A minibinder against a Zobellviridae gamma-glutamylcyclotransferase

A phenylalanine on a loop of the target was the most distinctive residue of the site, surrounded by side chains from two helices of the starting binder. The target was a gamma-glutamylcyclotransferase from unclassified Zobellviridae, or possibly one domain of it, and the minibinder had 69 residues. All structures and binding changes described here were computed, not measured.

Target sequence: MHKLIAVYGSLREGLHNHCVLNGAEKVGNTIIKGWDMFSLGGFPYVLKGEGDVVIEVYKVDNSDTLEDLDCLEGYPTFYDRVDDLDTEFGKASMYFMHNHYTVGNPAVESGDWFDYTTNGGR

Starting binder sequence: SEEEEQEEEDRKKAEYAISQLEKLLVKYKGSKKAKKIKRMLKEAKALAASGKFLQLIVEYLVFMHNLYQ

A model of the two together, with the target as the first chain:
Amino acid sequence: MHKLIAVYGSLREGLHNHCVLNGAEKVGNTIIKGWDMFSLGGFPYVLKGEGDVVIEVYKVDNSDTLEDLDCLEGYPTFYDRVDDLDTEFGKASMYFMHNHYTVGNPAVESGDWFDYTTNGGR
Amino acid sequence: SEEEEQEEEDRKKAEYAISQLEKLLVKYKGSKKAKKIKRMLKEAKALAASGKFLQLIVEYLVFMHNLYQ
Repeated sequence: MHKLIAVYGSLREGLHNHCVLNGAEKVGNTIIKGWDMFSLGGFPYVLKGEGDVVIEVYKVDNSDTLEDLDCLEGYPTFYDRVDDLDTEFGKASMYFMHNHYTVGNPAVESGDWFDYTTNGGR
Repeated sequence: SEEEEQEEEDRKKAEYAISQLEKLLVKYKGSKKAKKIKRMLKEAKALAASGKFLQLIVEYLVFMHNLYQ
């Protein structure tokens, strides 16, 4: 039994929390609509909105890895999770926030955290 | 009021963060991570005592997202 996990931030391939996925198989990259991305400095969050978000999707079949992801995100207290996100790879789970915690968090207008962090915050 | 409800929600989230740090300290007892967790826990308790719940929440999230570095 496995769960598809959509990631858009520090868990992405090449970024500093990717190891928490514990070698889970990458299914692919895609773009989802209806979400706005913001920066908390070293990592992002998304809220329901009108923008696009670049995601990577992983097959996670290990309950310890799922627990580690929930812990990283502080689910359900800090990040919430949608478990029925439609993607071209199937239904996926994705962590998101309901509100901003601090004033003036920069918008990541492209919705692409990897590009944002590698292109000086654009 | 909405302001009182928001502050109460922030306080509860801050208390949850402290509780999680205490659990992490037990889980990582004796490791190099334990020192980082102890420092964050001390700071979190100081922020809570000062009523700075929102700051505590944000610092906790930053701490958690850097724990595996």

That phenylalanine, target F78, met K13, Y16 and A17 from the binder's first helix and I57, Y60 and L61 from its third. Target Y101 formed a hydrogen bond with binder K13 and lay against binder L54, I57 and L61. Further along, binder M64 rested on target C71, binder H65 hydrogen-bonded to target E73, and the binder's terminal Y68 and Q69 reached target H16, V20 and L72. Each trial applied one or more mutations to the best design so far.

1. The variant carrying A17→Q, L54→W, V58→I and L61→P was predicted to be a weaker binder than the starting design. Binder A17, L54 and L61 had together covered target F78 and Y101, while binder V58 only grazed the target. The variant could not be placed reliably. Proline plausibly disturbed the third helix, although its effect was not isolated. The starting design was kept.

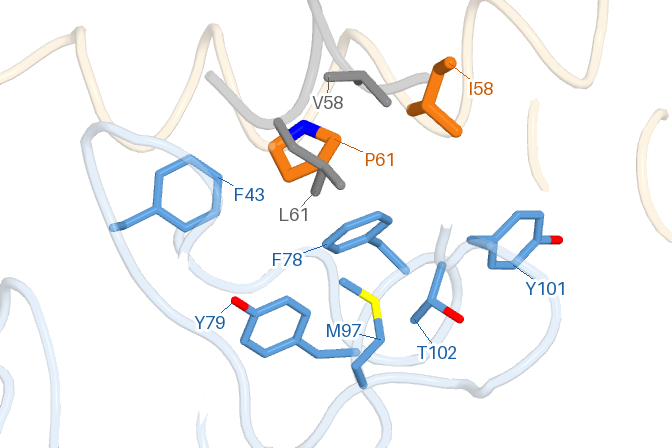
L61→P and V58→I near target F78, Y101 and T102, with old side chains in gray, new ones in orange and target residues in blue. Only one of the repeated predictions is pictured each time, with dashes for its possible hydrogen bonds; the description keeps to bonds found in a majority of the models.

2. For L24→I, V58→K, L61→N and Q69→D, the predicted change in binding was a large decrease. No dependable arrangement of the complex emerged, and the set was dropped. A polar asparagine may have been a poor substitute for a leucine lying against the rings of target F78 and Y101, but the other mutations, including the acid introduced beside target H16, could also have contributed.

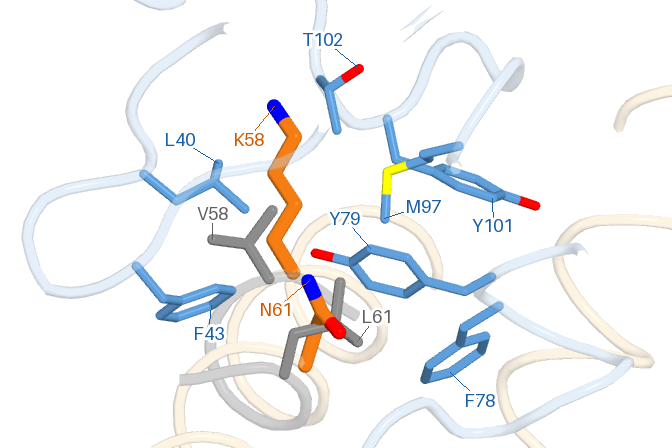
L61→N and V58→K with target F43, F78, Y101 and T102.

3. The binder was altered by L61→M, and its modelled grip on the target stayed about as it was. Methionine preserved the leucine's contacts with target F78 and Y101 and also reached target F43 and M97. A flexible hydrophobic chain thus seemed to fit, though touching more residues brought no clear advantage. Leucine was retained.

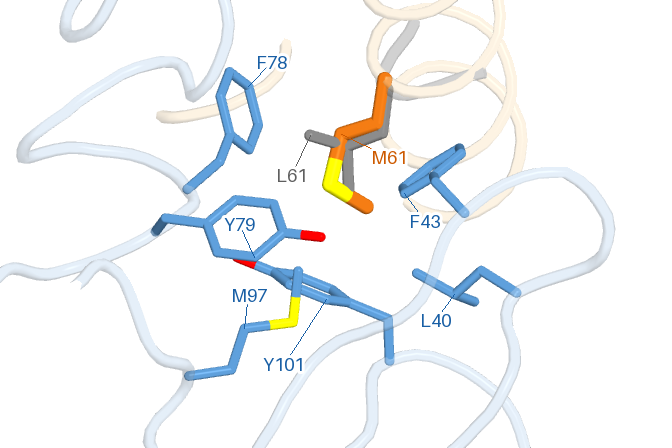
L61→M among target F43, F78, M97 and Y101.

4. When Y16→E was examined, the computed result was a gain in binding over the starting design. The tyrosine, on the binder's first helix, had lain against target T77 and F78, whereas glutamate touched only T77. These contacts did not explain the gain, but they suggested that a ring was unnecessary here. The variant became the best design so far.

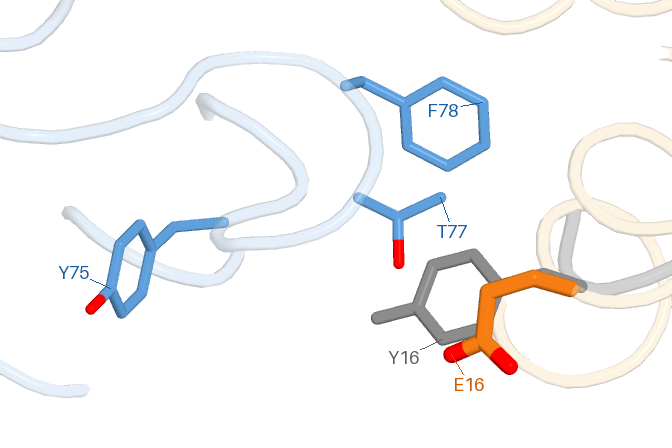
Y16→E beside target Y75, T77 and F78.

5. Applied to the E16 design, K13→Q and L24→M were predicted to be highly detrimental to binding. Glutamine kept the hydrogen bond to target Y101 and added one to the backbone of target T77, but lost the lysine's contact with target F78. Binder position 24 gave up a faint contact with target C71. Lysine's long hydrocarbon stem may have mattered, although the mutations were not separated. Neither was kept.

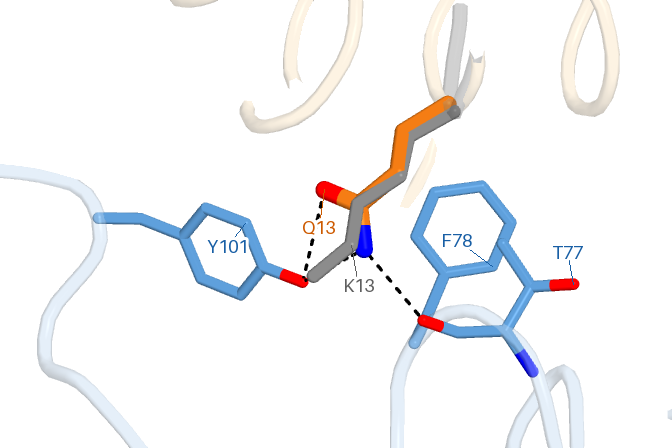
K13→Q beside target T77, F78 and Y101.

6. A17→I probably impaired binding severely, according to the prediction, and was discarded. The alanine had just brushed target F78, and with isoleucine the binder had no reliable placement. A likely reading was that the first helix passed too close to the target here to accommodate a larger, branched side chain.

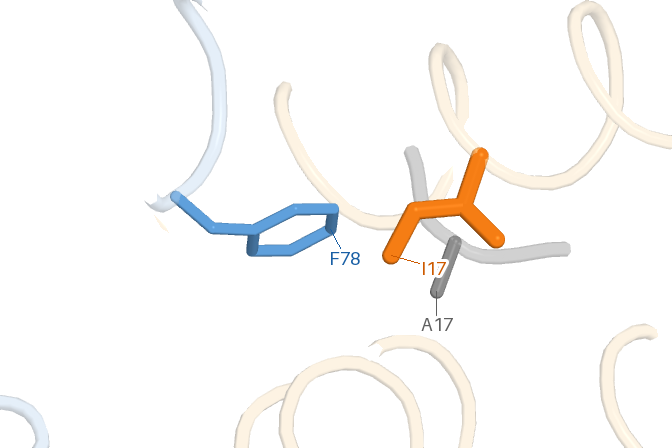
A17→I facing target F78.

7. With K13→L and L61→V, the design was expected to be a much weaker binder than the best design so far. Both original residues had touched target F78 and Y101, and in this background binder L61 also met target F43. The new contacts were too uncertain to describe. Leucine could not supply lysine's hydrogen bond, and valine has a shorter reach and suits helices less well, so either might have been responsible. Both were dropped.

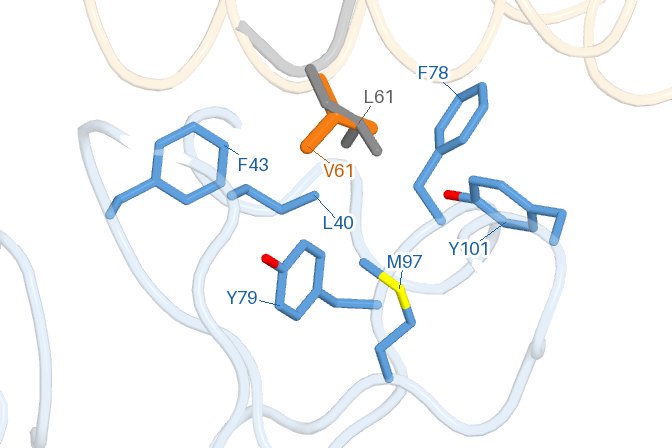
L61→V among target F43, F78, M97 and Y101.

8. For K13→Y, L54→G, L61→F and Q69→R, the computed change in binding was a steep decrease. The first three mutations all replaced residues lying against target Y101, and the last replaced a partner of target H16. The complex could not be modelled with confidence. Crowding by the new rings and lost packing at the glycine were both possible causes, and none of the mutations was carried forward.

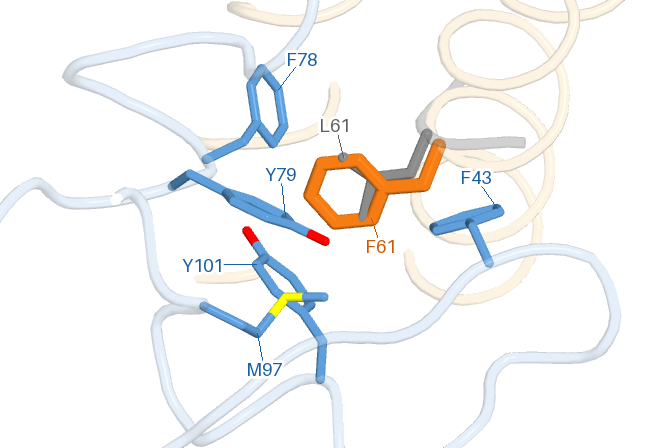
L61→F with target F43, F78, Y79 and Y101.

9. The binder was altered by E16→V, L24→I, H65→Y and Q69→S, and its predicted grip was greatly loosened. Tyrosine at binder position 65 touched target S10 and F43, but lacked the histidine's hydrogen bond to target E73, its backbone bond to target H16 and its packing against target L72 and Y79. Binder V16 and I24 behaved like their predecessors, and binder S69 gained a hydrogen bond to target H16. Elsewhere, binder K13 and M64 lost packing against target Y101 and C71, respectively. The tyrosine was a plausible but unproven cause, and the set was rejected.

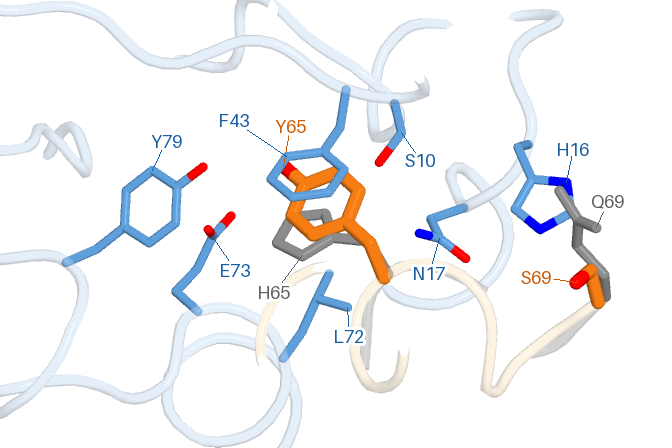
H65→Y and Q69→S near target S10, H16, F43 and E73.

10. When K27→E was examined, the modelled result was a loss of binding relative to the best design so far. This lysine on the binder's first helix had formed a salt bridge with target D68, while glutamate found no lasting partner. Reversing the charge presumably replaced attraction with repulsion. The lysine stayed.

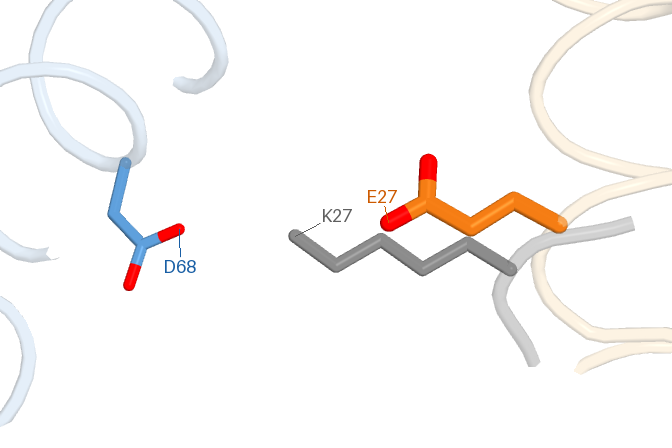
K27→E opposite target D68.

11. Applied together, K13→M, L24→Q, Y60→R and H65→K were predicted to be detrimental to binding. Binder K65 formed a salt bridge with target E73, and binder Q24 and R60 both engaged target C71. However, binder positions 13 and 60 left target F78, while target Y101 lost its hydrogen bond to binder position 13 and its packing with binder I57 and M61's predecessor in trial 3, L61. New contacts here and elsewhere apparently did not compensate for those lost at the two rings. The set was dropped.

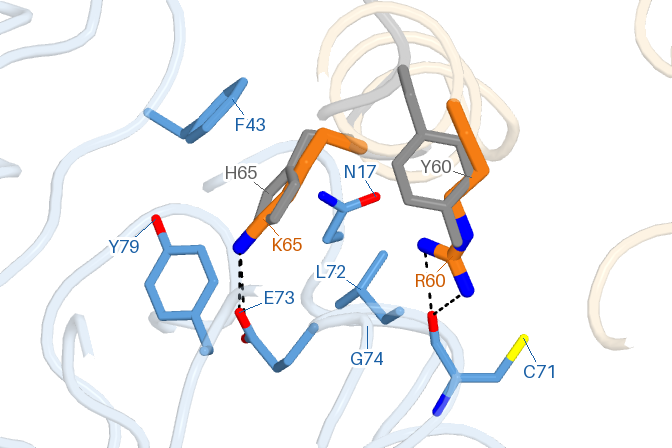
H65→K and Y60→R near target F43, C71, L72 and E73.

12. E16→S, A17→L, Y60→R and M64→L probably impaired binding greatly, as modelled, and were not kept. The original residues had touched target T77, F78 and C71, but no trustworthy placement was found for the variant. Enlarging binder A17 echoed trial 6, though the loss could not be assigned to that mutation alone.

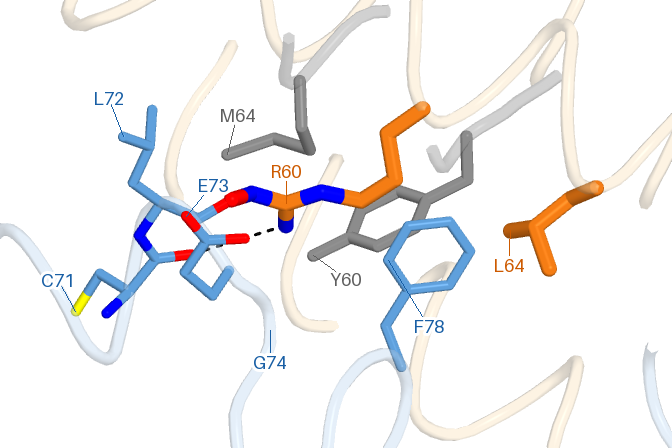
Y60→R and M64→L near target C71, L72 and F78.

13. The variant with S50→A, Y60→A, V62→S and H65→K was computed to be a weaker binder than the best design so far. Binder K65 again paired with target E73, and binder position 50 remained off the interface. Binder A60 still touched target F78, but binder S62 only skimmed target F43, where valine had packed. Binder K13 exchanged its hydrogen bond to target Y101 for one to the backbone of target T77. Reduced hydrophobic cover may have contributed, and the variant was set aside.

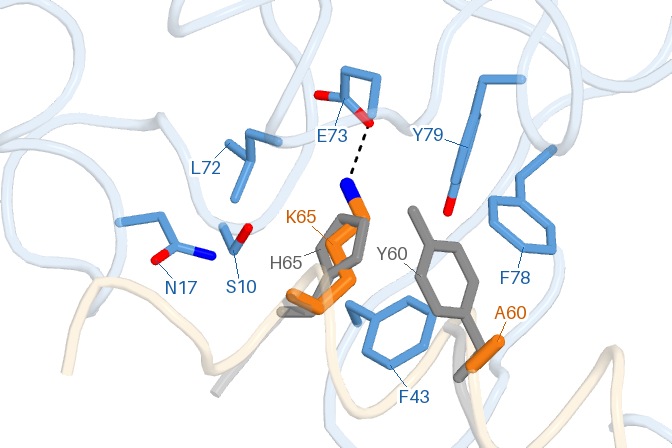
H65→K and Y60→A with target F43, E73, F78 and Y79.

14. For H65→V, the predicted change in binding was a decrease. Valine kept the backbone hydrogen bonds to target H16 and N17 and the contact with target F43, but did not reach target L72, E73 or Y79. This suggested that the position needed a longer side chain able to engage the target's glutamate. Histidine was retained.

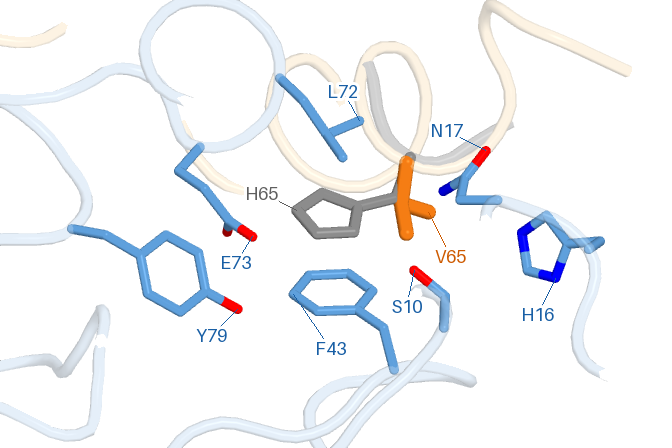
H65→V among target H16, N17, F43 and E73.

15. The binder was altered by D10→N, L61→M, V62→A and H65→K, and its computed grip was tightened. Lysine kept the histidine's packing and backbone bonds while turning the hydrogen bond with target E73 into a salt bridge. Binder M61 added target M97, binder A62 eased away from target F43, and binder N10 had no steady contact. Elsewhere, binder K13 gained a bond to the backbone of target T77, and binder A17 settled against target F78. No single mutation could be credited, since L61→M alone had been neutral and H65→K had appeared in two unfavorable sets. All four were carried forward.

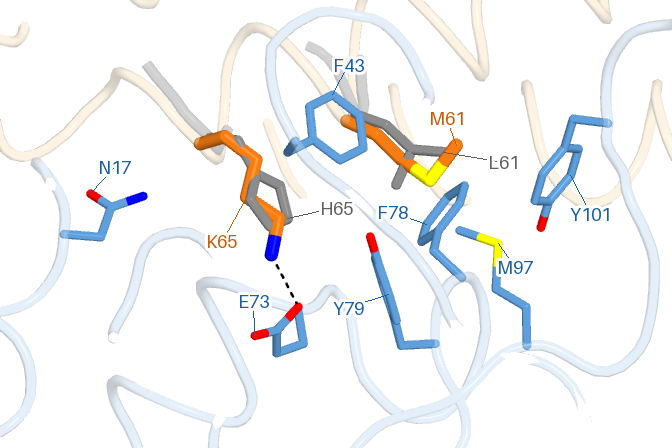
H65→K and L61→M with target F43, E73, F78, M97 and Y101.

16. When M64→N was examined, the predicted result was a loss of binding relative to this new design. Methionine, on the binder's third helix, had rested against target C71. Asparagine instead hydrogen-bonded to the backbone of target C71 and L72, and binder L54 lost contact with target T102. The new bonds may not have repaid the lost packing and the cost of stripping water from an amide. Methionine was kept.

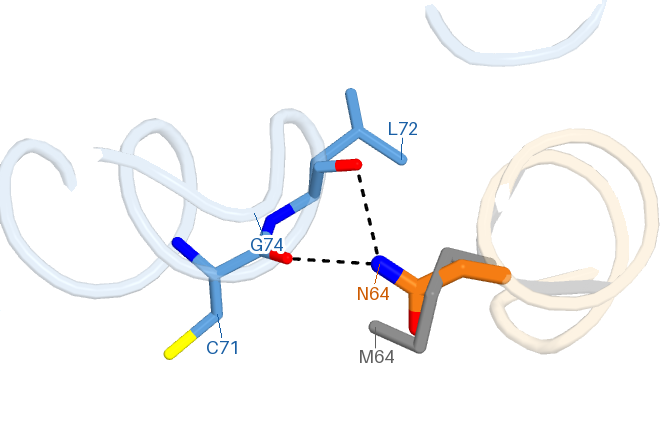
M64→N beside target C71, L72 and G74.

17. Applied as a pair, E9→Y and M64→N were predicted to be strongly detrimental to binding. The tyrosine reached target Y101, whereas the glutamate had lacked a partner, and asparagine again bonded to the backbone of target C71. Meanwhile, binder K13 lost its packing with target T77 and its bond to target Y101, and binder K65 lost its backbone bond to target H16. The tyrosine may have displaced the nearby K13, compounding the effect of M64→N. Both were discarded.

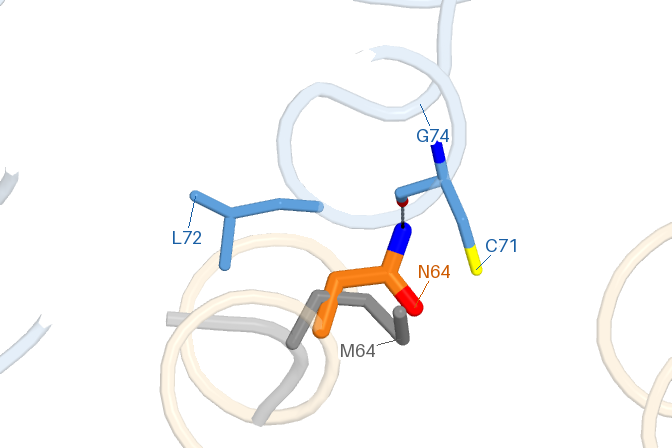
M64→N in the paired variant, with target C71, L72 and G74.

18. E16→I and M40→F probably improved binding, by the prediction. Isoleucine touched only target T77, where glutamate in this background had also met target F78. Position 40, in the binder's second helix, made no steady target contact before or after. Binder K13 gained packing with target F78, and binder K65 lost it with target L72. The contacts offered no clear explanation, and an effect on the binder's own fold remained possible. Both mutations were adopted.

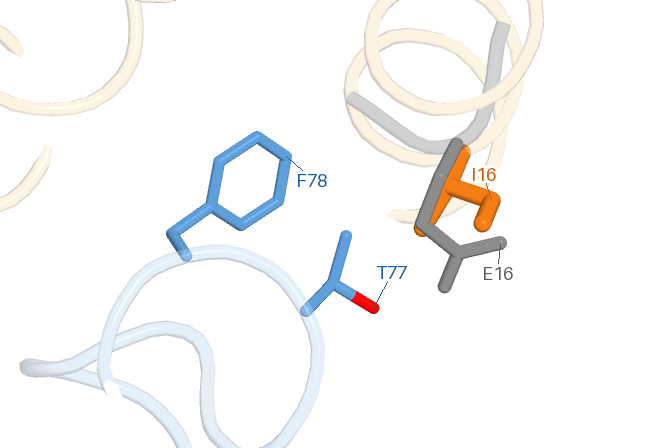
E16→I beside target T77 and F78.

19. As a variant of the best design so far, E9→Y was predicted to be a weaker binder and was not kept. Unlike in trial 17, the tyrosine made no lasting contact with the target. Neither had the glutamate, so the interface did not account for the loss.

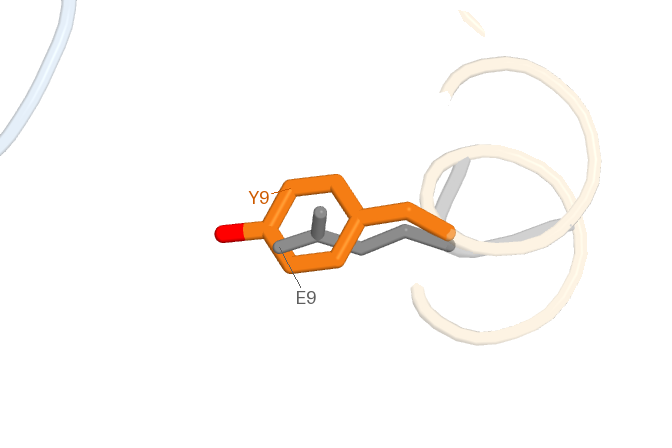
E9→Y, with no target residue close enough to be drawn.

The best design overall came from trial 18 and carried D10→N, Y16→I, M40→F, L61→M, V62→A and H65→K relative to the start. It was predicted to bind far better than the starting design, and its interface was modelled with confidence.

Final binder sequence: SEEEEQEEENRKKAEIAISQLEKLLVKYKGSKKAKKIKRFLKEAKALAASGKFLQLIVEYMAFMKNLYQ

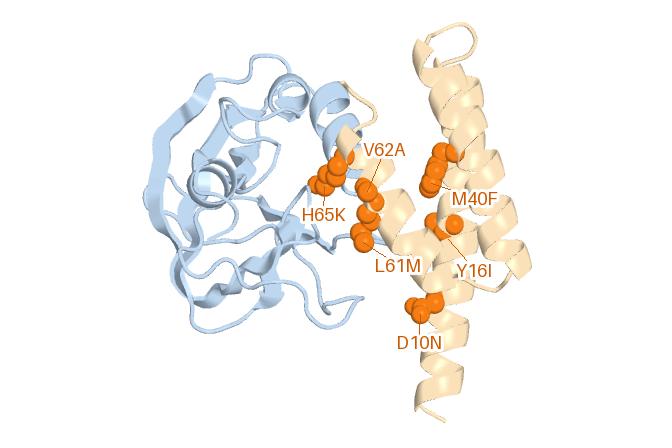
The whole final complex, with the target in pale blue, the binder in pale orange and side chains that differ from the start as orange spheres.

Taken together, the predictions favored a close hydrophobic fit around target F78 and Y101, supplied by binder L54, I57, Y60 and either methionine or leucine at position 61. On the binder's first helix, they favored a small alanine at 17 and a lysine at 13, which could both pack and donate hydrogen bonds. Binder position 16 needed no ring, as glutamate and isoleucine each appeared in improved designs. The target's acids were best met by complementary side chains, with binder K27 opposite target D68 and lysine or histidine at binder position 65 opposite target E73. Binder M64 provided nonpolar cover for target C71, while binder Y68 lay against target V20 and L72 but was never varied.

The predictions argued against a bulky branched residue at binder position 17, an acid at 27, a short amide at 64, valine at 65 and tyrosine at 9. Replacing binder K13, or placing proline, asparagine, valine or phenylalanine at 61, also fared poorly, though only ever alongside other mutations. In general, they favored keeping the existing packing over trading it for extra hydrogen bonds.